User: The target is the rhodanese domain of tRNA sulfurtransferase from Histophilus somni.

Target sequence: LSANEVILDIRSPEEVDDKPLEISGQNIILMPFYKLSSHFAELDQSKNYVLYCERGVMSKLQALYLREKGFDNVKVLNKIS

Starting antibody Fv, numbered sequentially along each chain: VH: QVQLQESGPGLVKPSETLSLTCTVSGFSITRFGVHWVRQAPGKGLEWLGVIHVDEPPDYNTPFTSRLTISVDTSKNQFSLKLSSVTAADTAVYYCARDEFLSQGHWGQGTLVTVSS VL: EIVLTQSPDFQSVTPKEKVTITCRASQSVSQNLHWYQQKPDQSPKLLIKHASESASGIPSRFSGSGSGTDFTLTINSLEAEDAATYYCQQSKGRSLTFGQGTKLEIK

Backbone model:
Amino acid sequence: LSANEVILDIRSPEEVDDKPLEISGQNIILMPFYKLSSHFAELDQSKNYVLYCERGVMSKLQALYLREKGFDNVKVLNKIS
Amino acid sequence: QVQLQESGPGLVKPSETLSLTCTVSGFSITRFGVHWVRQAPGKGLEWLGVIHVDEPPDYNTPFTSRLTISVDTSKNQFSLKLSSVTAADTAVYYCARDEFLSQGHWGQGTLVTVSS
Amino acid sequence: EIVLTQSPDFQSVTPKEKVTITCRASQSVSQNLHWYQQKPDQSPKLLIKHASESASGIPSRFSGSGSGTDFTLTINSLEAEDAATYYCQQSKGRSLTFGQGTKLEIK
Repeated sequence: LSANEVILDIRSPEEVDDKPLEISGQNIILMPFYKLSSHFAELDQSKNYVLYCERGVMSKLQALYLREKGFDNVKVLNKIS
Repeated sequence: QVQLQESGPGLVKPSETLSLTCTVSGFSITRFGVHWVRQAPGKGLEWLGVIHVDEPPDYNTPFTSRLTISVDTSKNQFSLKLSSVTAADTAVYYCARDEFLSQGHWGQGTLVTVSS
Repeated sequence: EIVLTQSPDFQSVTPKEKVTITCRASQSVSQNLHWYQQKPDQSPKLLIKHASESASGIPSRFSGSGSGTDFTLTINSLEAEDAATYYCQQSKGRSLTFGQGTKLEIK
């Protein structure tokens, strides 16, 4: 992770409350996966987004979806420990 | 370029339904959603709900039984209906374009007064 | 429901001074916190999104900071035109909420 990447935590609010994501020095924005596709046009083309979910499966699916729609500045965060 | 304009009656009688439209230009209503926010005179901002074309609207909890938000893509319009109004529903009503769940572009607002 | 409590409710301020306004959330909202300015008889205007990112066209004297439950809006060198009411808004919950507002006026 670089300091200029923005983490999109795509978990539900309930999952975030149960197991908060804490990464020092990183910008973390909550955007549940079920809201991400409807907000596609709002993604900032000048930013790099790193998608996070606990197991990585939903993050990979959402990253593929975004790339298929034409947004390539997206990565998946591997599981932390 | 992005413009939103609220319209509707300025006066609504108690117990009737308040109906507003938000006409938009400068962006595609199939790609951006719209929030509705109101402000009673001298009071703060109150979020009512948001709609995107591809998903059901989200409503502020106290309004779920009285509020309907909808979109008509053929007219570039979003609509709000609030049933069973009382004087407490007197407010300026705004529509605003969704900007990643913030409200980055706002209409000028329209005052609705609920009075006999 | 996530309650946002702003402080102070009202502040009389001197031009050129640094002003801070706080917003406290009843539960963590991570960086899903936004700031708006509303001048009398005008629509709200987005100032800061996602805790610290300036909206387009916003003067550099406005900045935001914080994460989780405690957030600050700072006006580094107050101008007379900054007399307004300021609101925070969270976007973590399904129901979005605004703080009660902070009114700034010029001494």

Model: All structures and binding outcomes here are computed predictions, not measurements.

User: With H: and L: marking the heavy and light chains, and target residues unprefixed, what does L:K92->F do?

Model: It is predicted to bind far more weakly than the start, our first reference. In CDR-L3, L:K92 forms a salt bridge with D17 and rests against L30. Phenylalanine cannot pair with that charge, which may explain the loss, though the variant has no reliable pose.

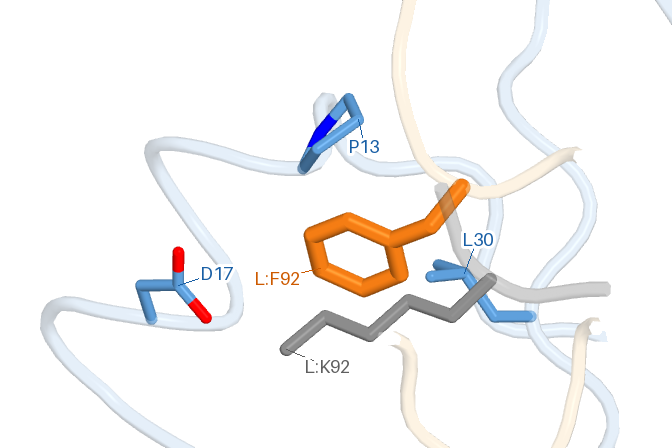
L:K92->F near P13, D17 and L30, with the old side chain gray, the new one orange and target residues blue. Throughout, dashed lines are the polar contacts of just the one model drawn; the text counts only contacts that most of the models share.

User: What about L:Q31->N?

Model: Predicted affinity is much lower. In CDR-L1, L:Q31 hydrogen bonds to N27 and holds the backbone of I28 through both its side chain and its backbone. Asparagine keeps the amide but is one carbon shorter, so it may fall out of reach. No dependable pose confirms this.

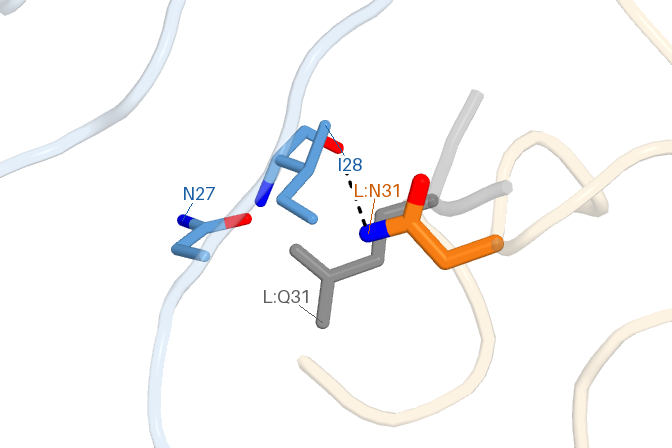
L:Q31->N beside target N27 and I28.

User: And H:H52->Y?

Model: The calculation strongly disfavors it. H:H52, in CDR-H2, lies against S38. The longer tyrosine may not fit there, but the variant cannot be placed with confidence.

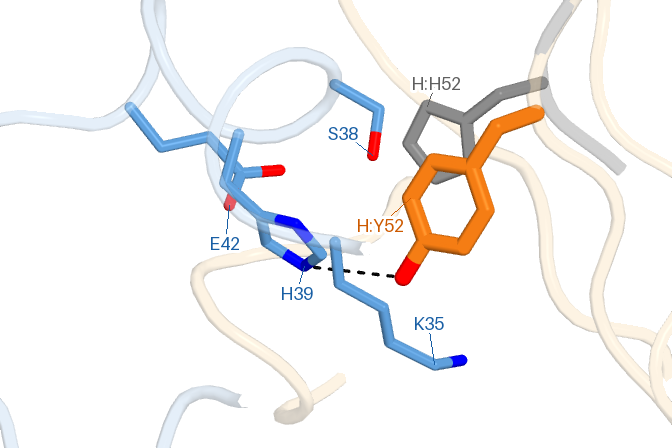
H:H52->Y with target K35, S38, H39 and E42.

User: How does H:E99->N + L:Q31->N fare?

Model: It gives a large predicted loss, with no trustworthy pose. H:E99 in CDR-H3 only grazes E42. Shortening L:Q31 is already costly alone, so this pair says little about removing the heavy-chain charge.

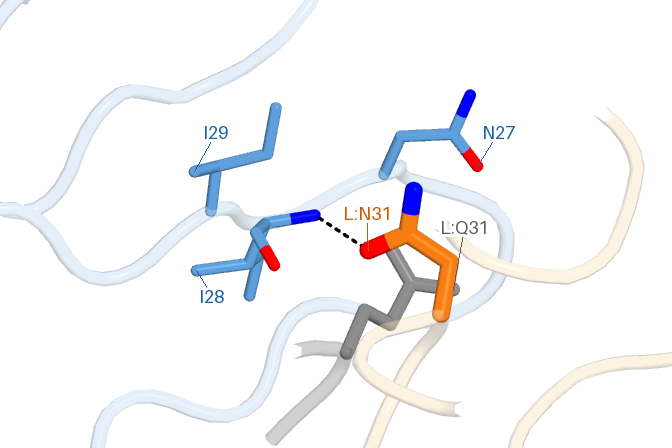
L:Q31->N with target N27, I28 and I29.

User: What happens with L:L96->Y?

Model: This variant is predicted to bind more tightly and becomes the reference. The CDR-L3 leucine has no steady target contact, while tyrosine, longer and with a polar tip, just reaches K35. Meanwhile H:F32 loses its contact with A41, and H:H52 and H:E55 lose theirs with S38. These changes do not readily explain the gain.

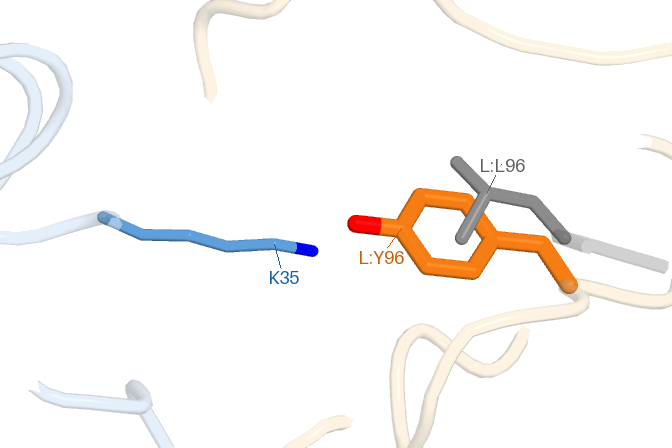
L:L96->Y near target K35.

User: And L:H50->L + L:Y96->E?

Model: Predicted affinity is about the same, so the reference stays. In CDR-L2, leucine lies against I29 as histidine does, suggesting this contact needs no ring. L:E96 gives up the light touch on K35. Elsewhere, H:H52 and H:E55 regain S38, and the H:F100 backbone bonds to E42. The two edits could be neutral or could offset each other.

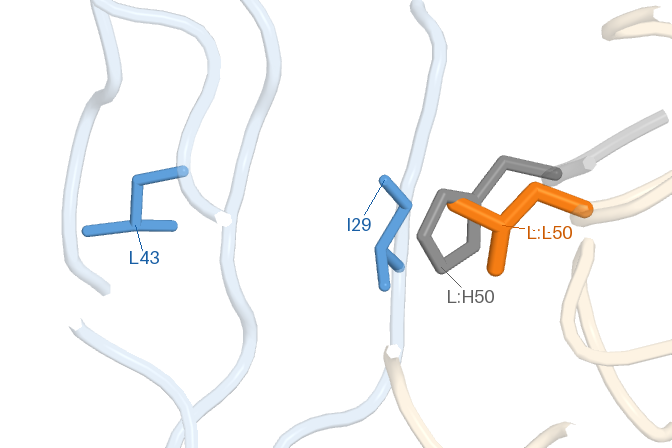
L:H50->L with target I29 and L43.

User: What does H:D98->E + H:E99->M do?

Model: It is predicted to bind more weakly. In CDR-H3, the longer H:E98 keeps the hydrogen bond to H39 but no longer nestles against it, and H:M99 loses the reference's contact with E42. L:Q31 also loosens from I28, although contacts with S38, H39 and Y34 appear elsewhere. A poorer loop fit is plausible, but neither edit can be singled out.

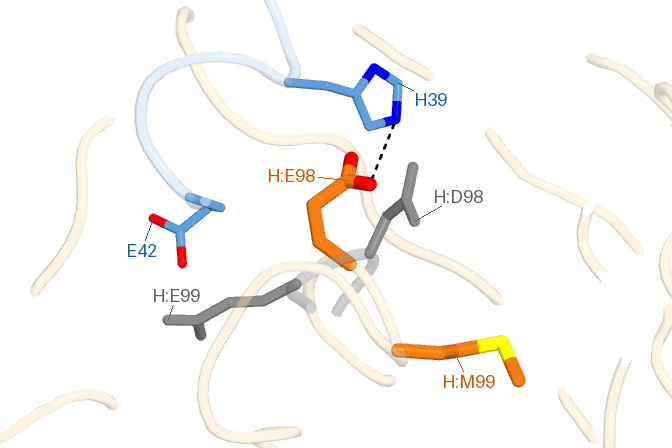
H:D98->E + H:E99->M beside target H39 and E42.

User: How about H:H52->F + L:K92->R?

Model: The calculation finds little difference, and neither edit is kept. L:R92 preserves the D17 salt bridge and the L30 contact, consistent with a need for positive charge here. H:F52 loses the reference's hydrogen bond to H39 but lies against S38 and H39 in a shifted pose. Tyrosine's earlier trouble may therefore lie in its hydroxyl, though the surrounding sequences differ.

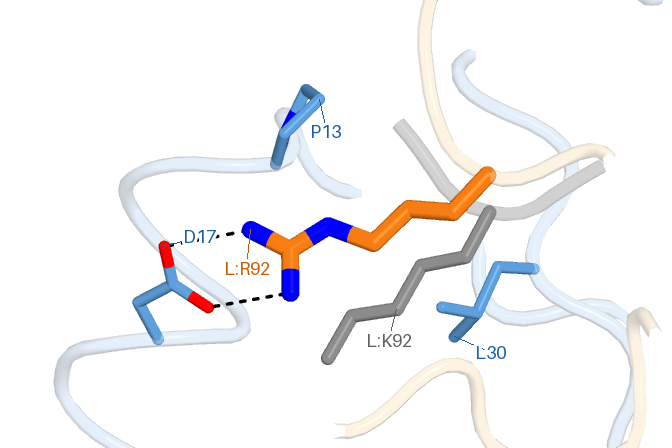
L:K92->R with target P13, D17 and L30.

User: And H:L101->W?

Model: Predicted affinity is far lower. This CDR-H3 leucine has no steady target contact in the reference, but that need not mean there is room to spare. The bulky indole may crowd the interface, although no reliable pose is available to check.

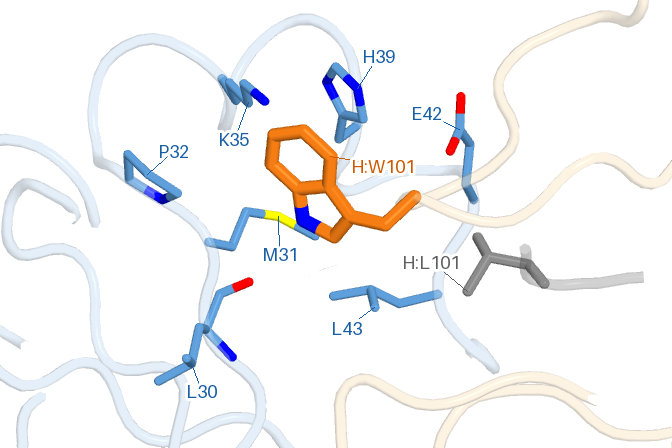
H:L101->W laid onto the reference pose, with target L30, M31, P32, K35, H39, E42 and L43.

User: What about L:Q27->R?

Model: It brings a predicted gain and is carried into the reference. Both side chains at this CDR-L1 position only brush D17, though arginine's positive charge may attract the aspartate from a distance. Across the interface, H:R31 gains contact with A41, H:H52 meets S38, and H:E55 hydrogen bonds to S38.

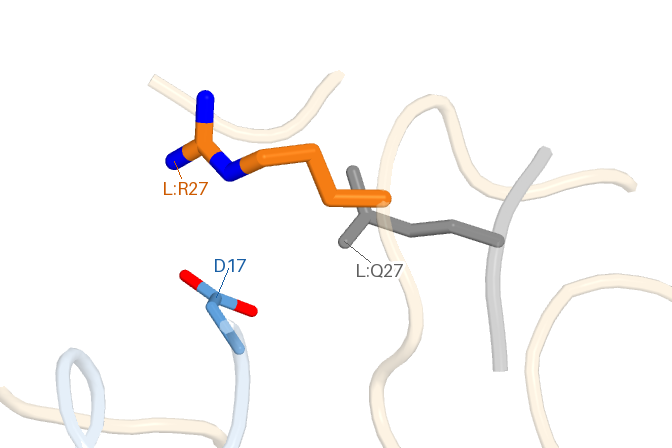
L:Q27->R near target D17.

User: How does H:G33->N fare?

Model: It is predicted to bind much more weakly. The CDR-H1 glycine grazes E42, whereas asparagine grazes H39 in a shifted pose. H:R31, H:F32 and H:H52 come away from A41, E42 and S38 respectively, while the light chain picks up polar contacts with E14, E42 and D44. There is probably too little space for the added side chain.

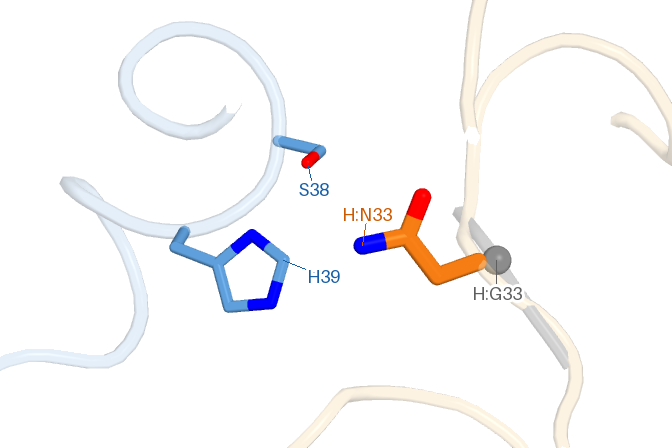
H:G33->N with target S38 and H39, the old binder laid onto the new pose.

User: And H:E55->I + L:H50->G?

Model: The pair is strongly disfavored by the calculation. Isoleucine cannot make the hydrogen bond from H:E55 in CDR-H2 to S38, and glycine removes the side chain covering I29. Either could matter, and the variant has no dependable pose.

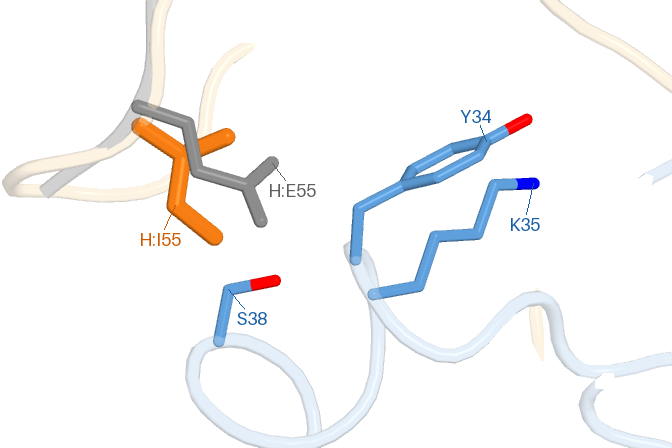
H:E55->I laid onto the reference pose, with target Y34, K35 and S38.

User: What does L:N32->L do?

Model: The result is a large predicted loss. L:N32 in CDR-L1 rests on L30 and hydrogen bonds to its backbone. Leucine is similar in size but cannot offer that bond. This is a likely cause, though the new binding geometry is uncertain.

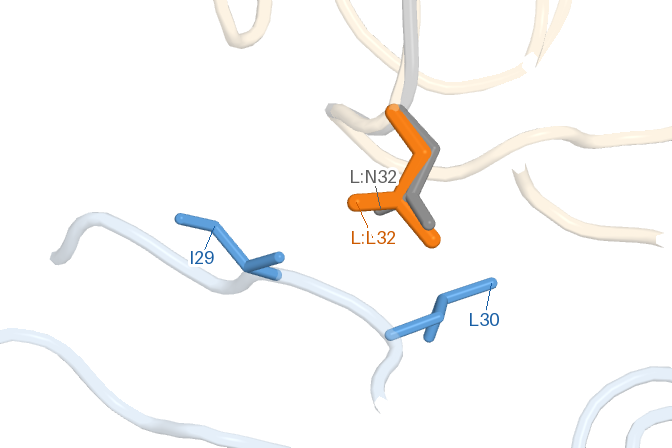
L:N32->L laid onto the reference pose, with target I29 and L30.

User: How about H:E55->D + L:R94->G?

Model: Predicted affinity is higher, and both edits join the reference. The shorter H:D55 keeps the hydrogen bond to S38 with less packing, while L:G94 in CDR-L3 gives up arginine's contact with Y34. H:H52 gains a hydrogen bond to H39 as H:D98 loses one; H:L101 leaves H39, and L:Y96 loses a bond to K35 present in the previous reference. The contacts do not clearly account for the gain, and neither edit is tested alone.

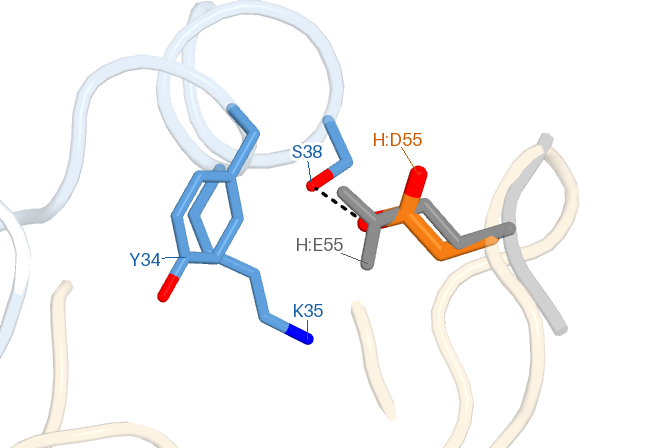
H:E55->D with target Y34, K35 and S38.

User: What happens with H:F100->H + L:S52->I?

Model: It is predicted to bind far more weakly. H:F100 in CDR-H3 sits among L8, I29, M31, H39, E42 and L43. The more polar histidine keeps E42 and L43 but abandons the rest, bonding instead to the backbone of D44. L:Q31 also loses its bond to N27. Position L:52 in CDR-L2 only skims N27 either way, so lost hydrophobic burial is the likelier cause, though the edits are not separated.

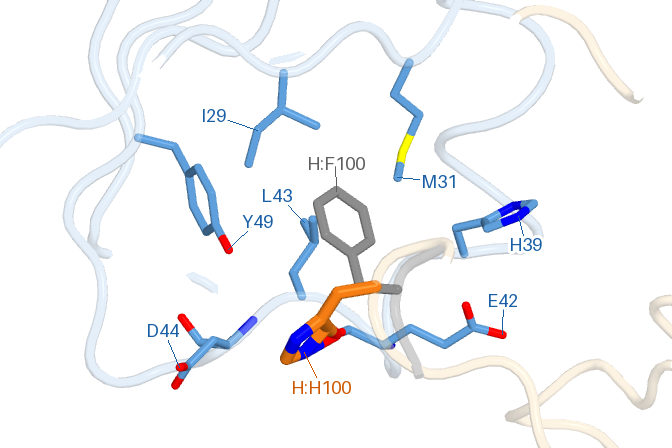
H:F100->H with target I29, M31, H39, E42, L43, D44 and Y49.

User: And L:Y96->F?

Model: Predicted binding is essentially unchanged, so tyrosine stays. In the reference it only brushes H39, and phenylalanine makes no steady contact. The hydroxyl appears dispensable.

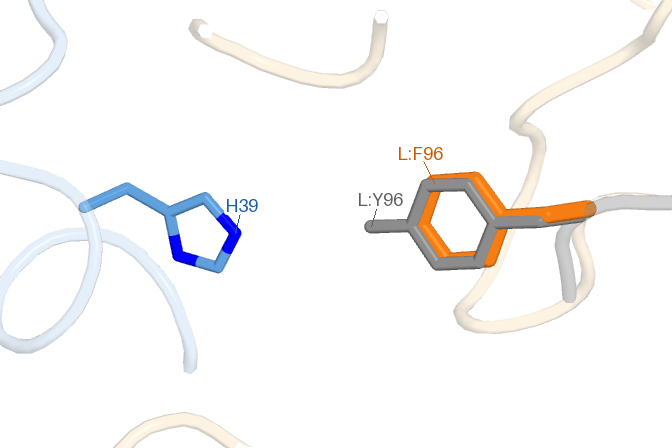
L:Y96->F near target H39.

User: Which design is best overall?

Model: The one carrying H:E55->D + L:Q27->R + L:R94->G + L:L96->Y. It is predicted to bind far more tightly than the start, with moderate confidence in the modelled interface.

Its sequence: VH: QVQLQESGPGLVKPSETLSLTCTVSGFSITRFGVHWVRQAPGKGLEWLGVIHVDDPPDYNTPFTSRLTISVDTSKNQFSLKLSSVTAADTAVYYCARDEFLSQGHWGQGTLVTVSS VL: EIVLTQSPDFQSVTPKEKVTITCRASRSVSQNLHWYQQKPDQSPKLLIKHASESASGIPSRFSGSGSGTDFTLTINSLEAEDAATYYCQQSKGGSYTFGQGTKLEIK

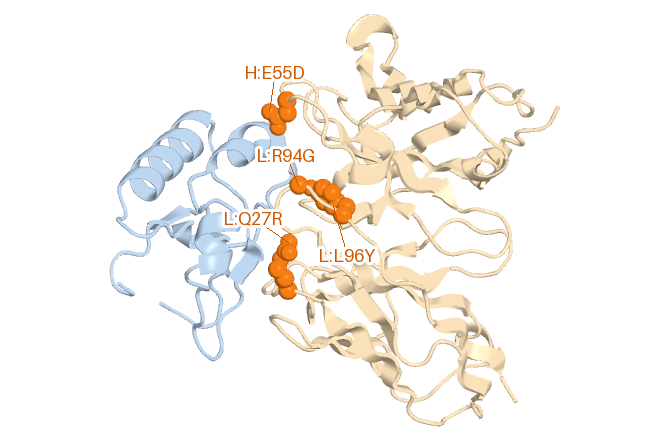
The whole final complex, with the target pale blue, the binder pale orange and side chains that differ from the start as orange spheres.

User: What does this target want from a binder?

Model: The predictions favor a hydrophobic ring at H:100, seated among L8, I29, M31 and L43. They favor glutamine at L:31 and asparagine at L:32, whose amides hold the target strand's backbone at I28 and L30, and a long, positive side chain at L:92 facing D17. The best design also bonds to S38 through H:D55 and to H39 and E42 through H:H52, and covers I29 with L:H50. Its salt bridges from H:D58 to K35 and L:E53 to K47 remain untested.

Where contact is slight, the calculation favors arginine at L:27 and tyrosine or phenylalanine at L:96, although glutamate there is tolerated in a paired edit. H:D55 and L:G94 are favored together.

The predictions argue against added bulk such as asparagine at H:33, tyrosine at H:52 or tryptophan at H:101. They also disfavor shortening L:Q31 and replacing the polar side chain at L:32 or L:92 with a hydrophobic one.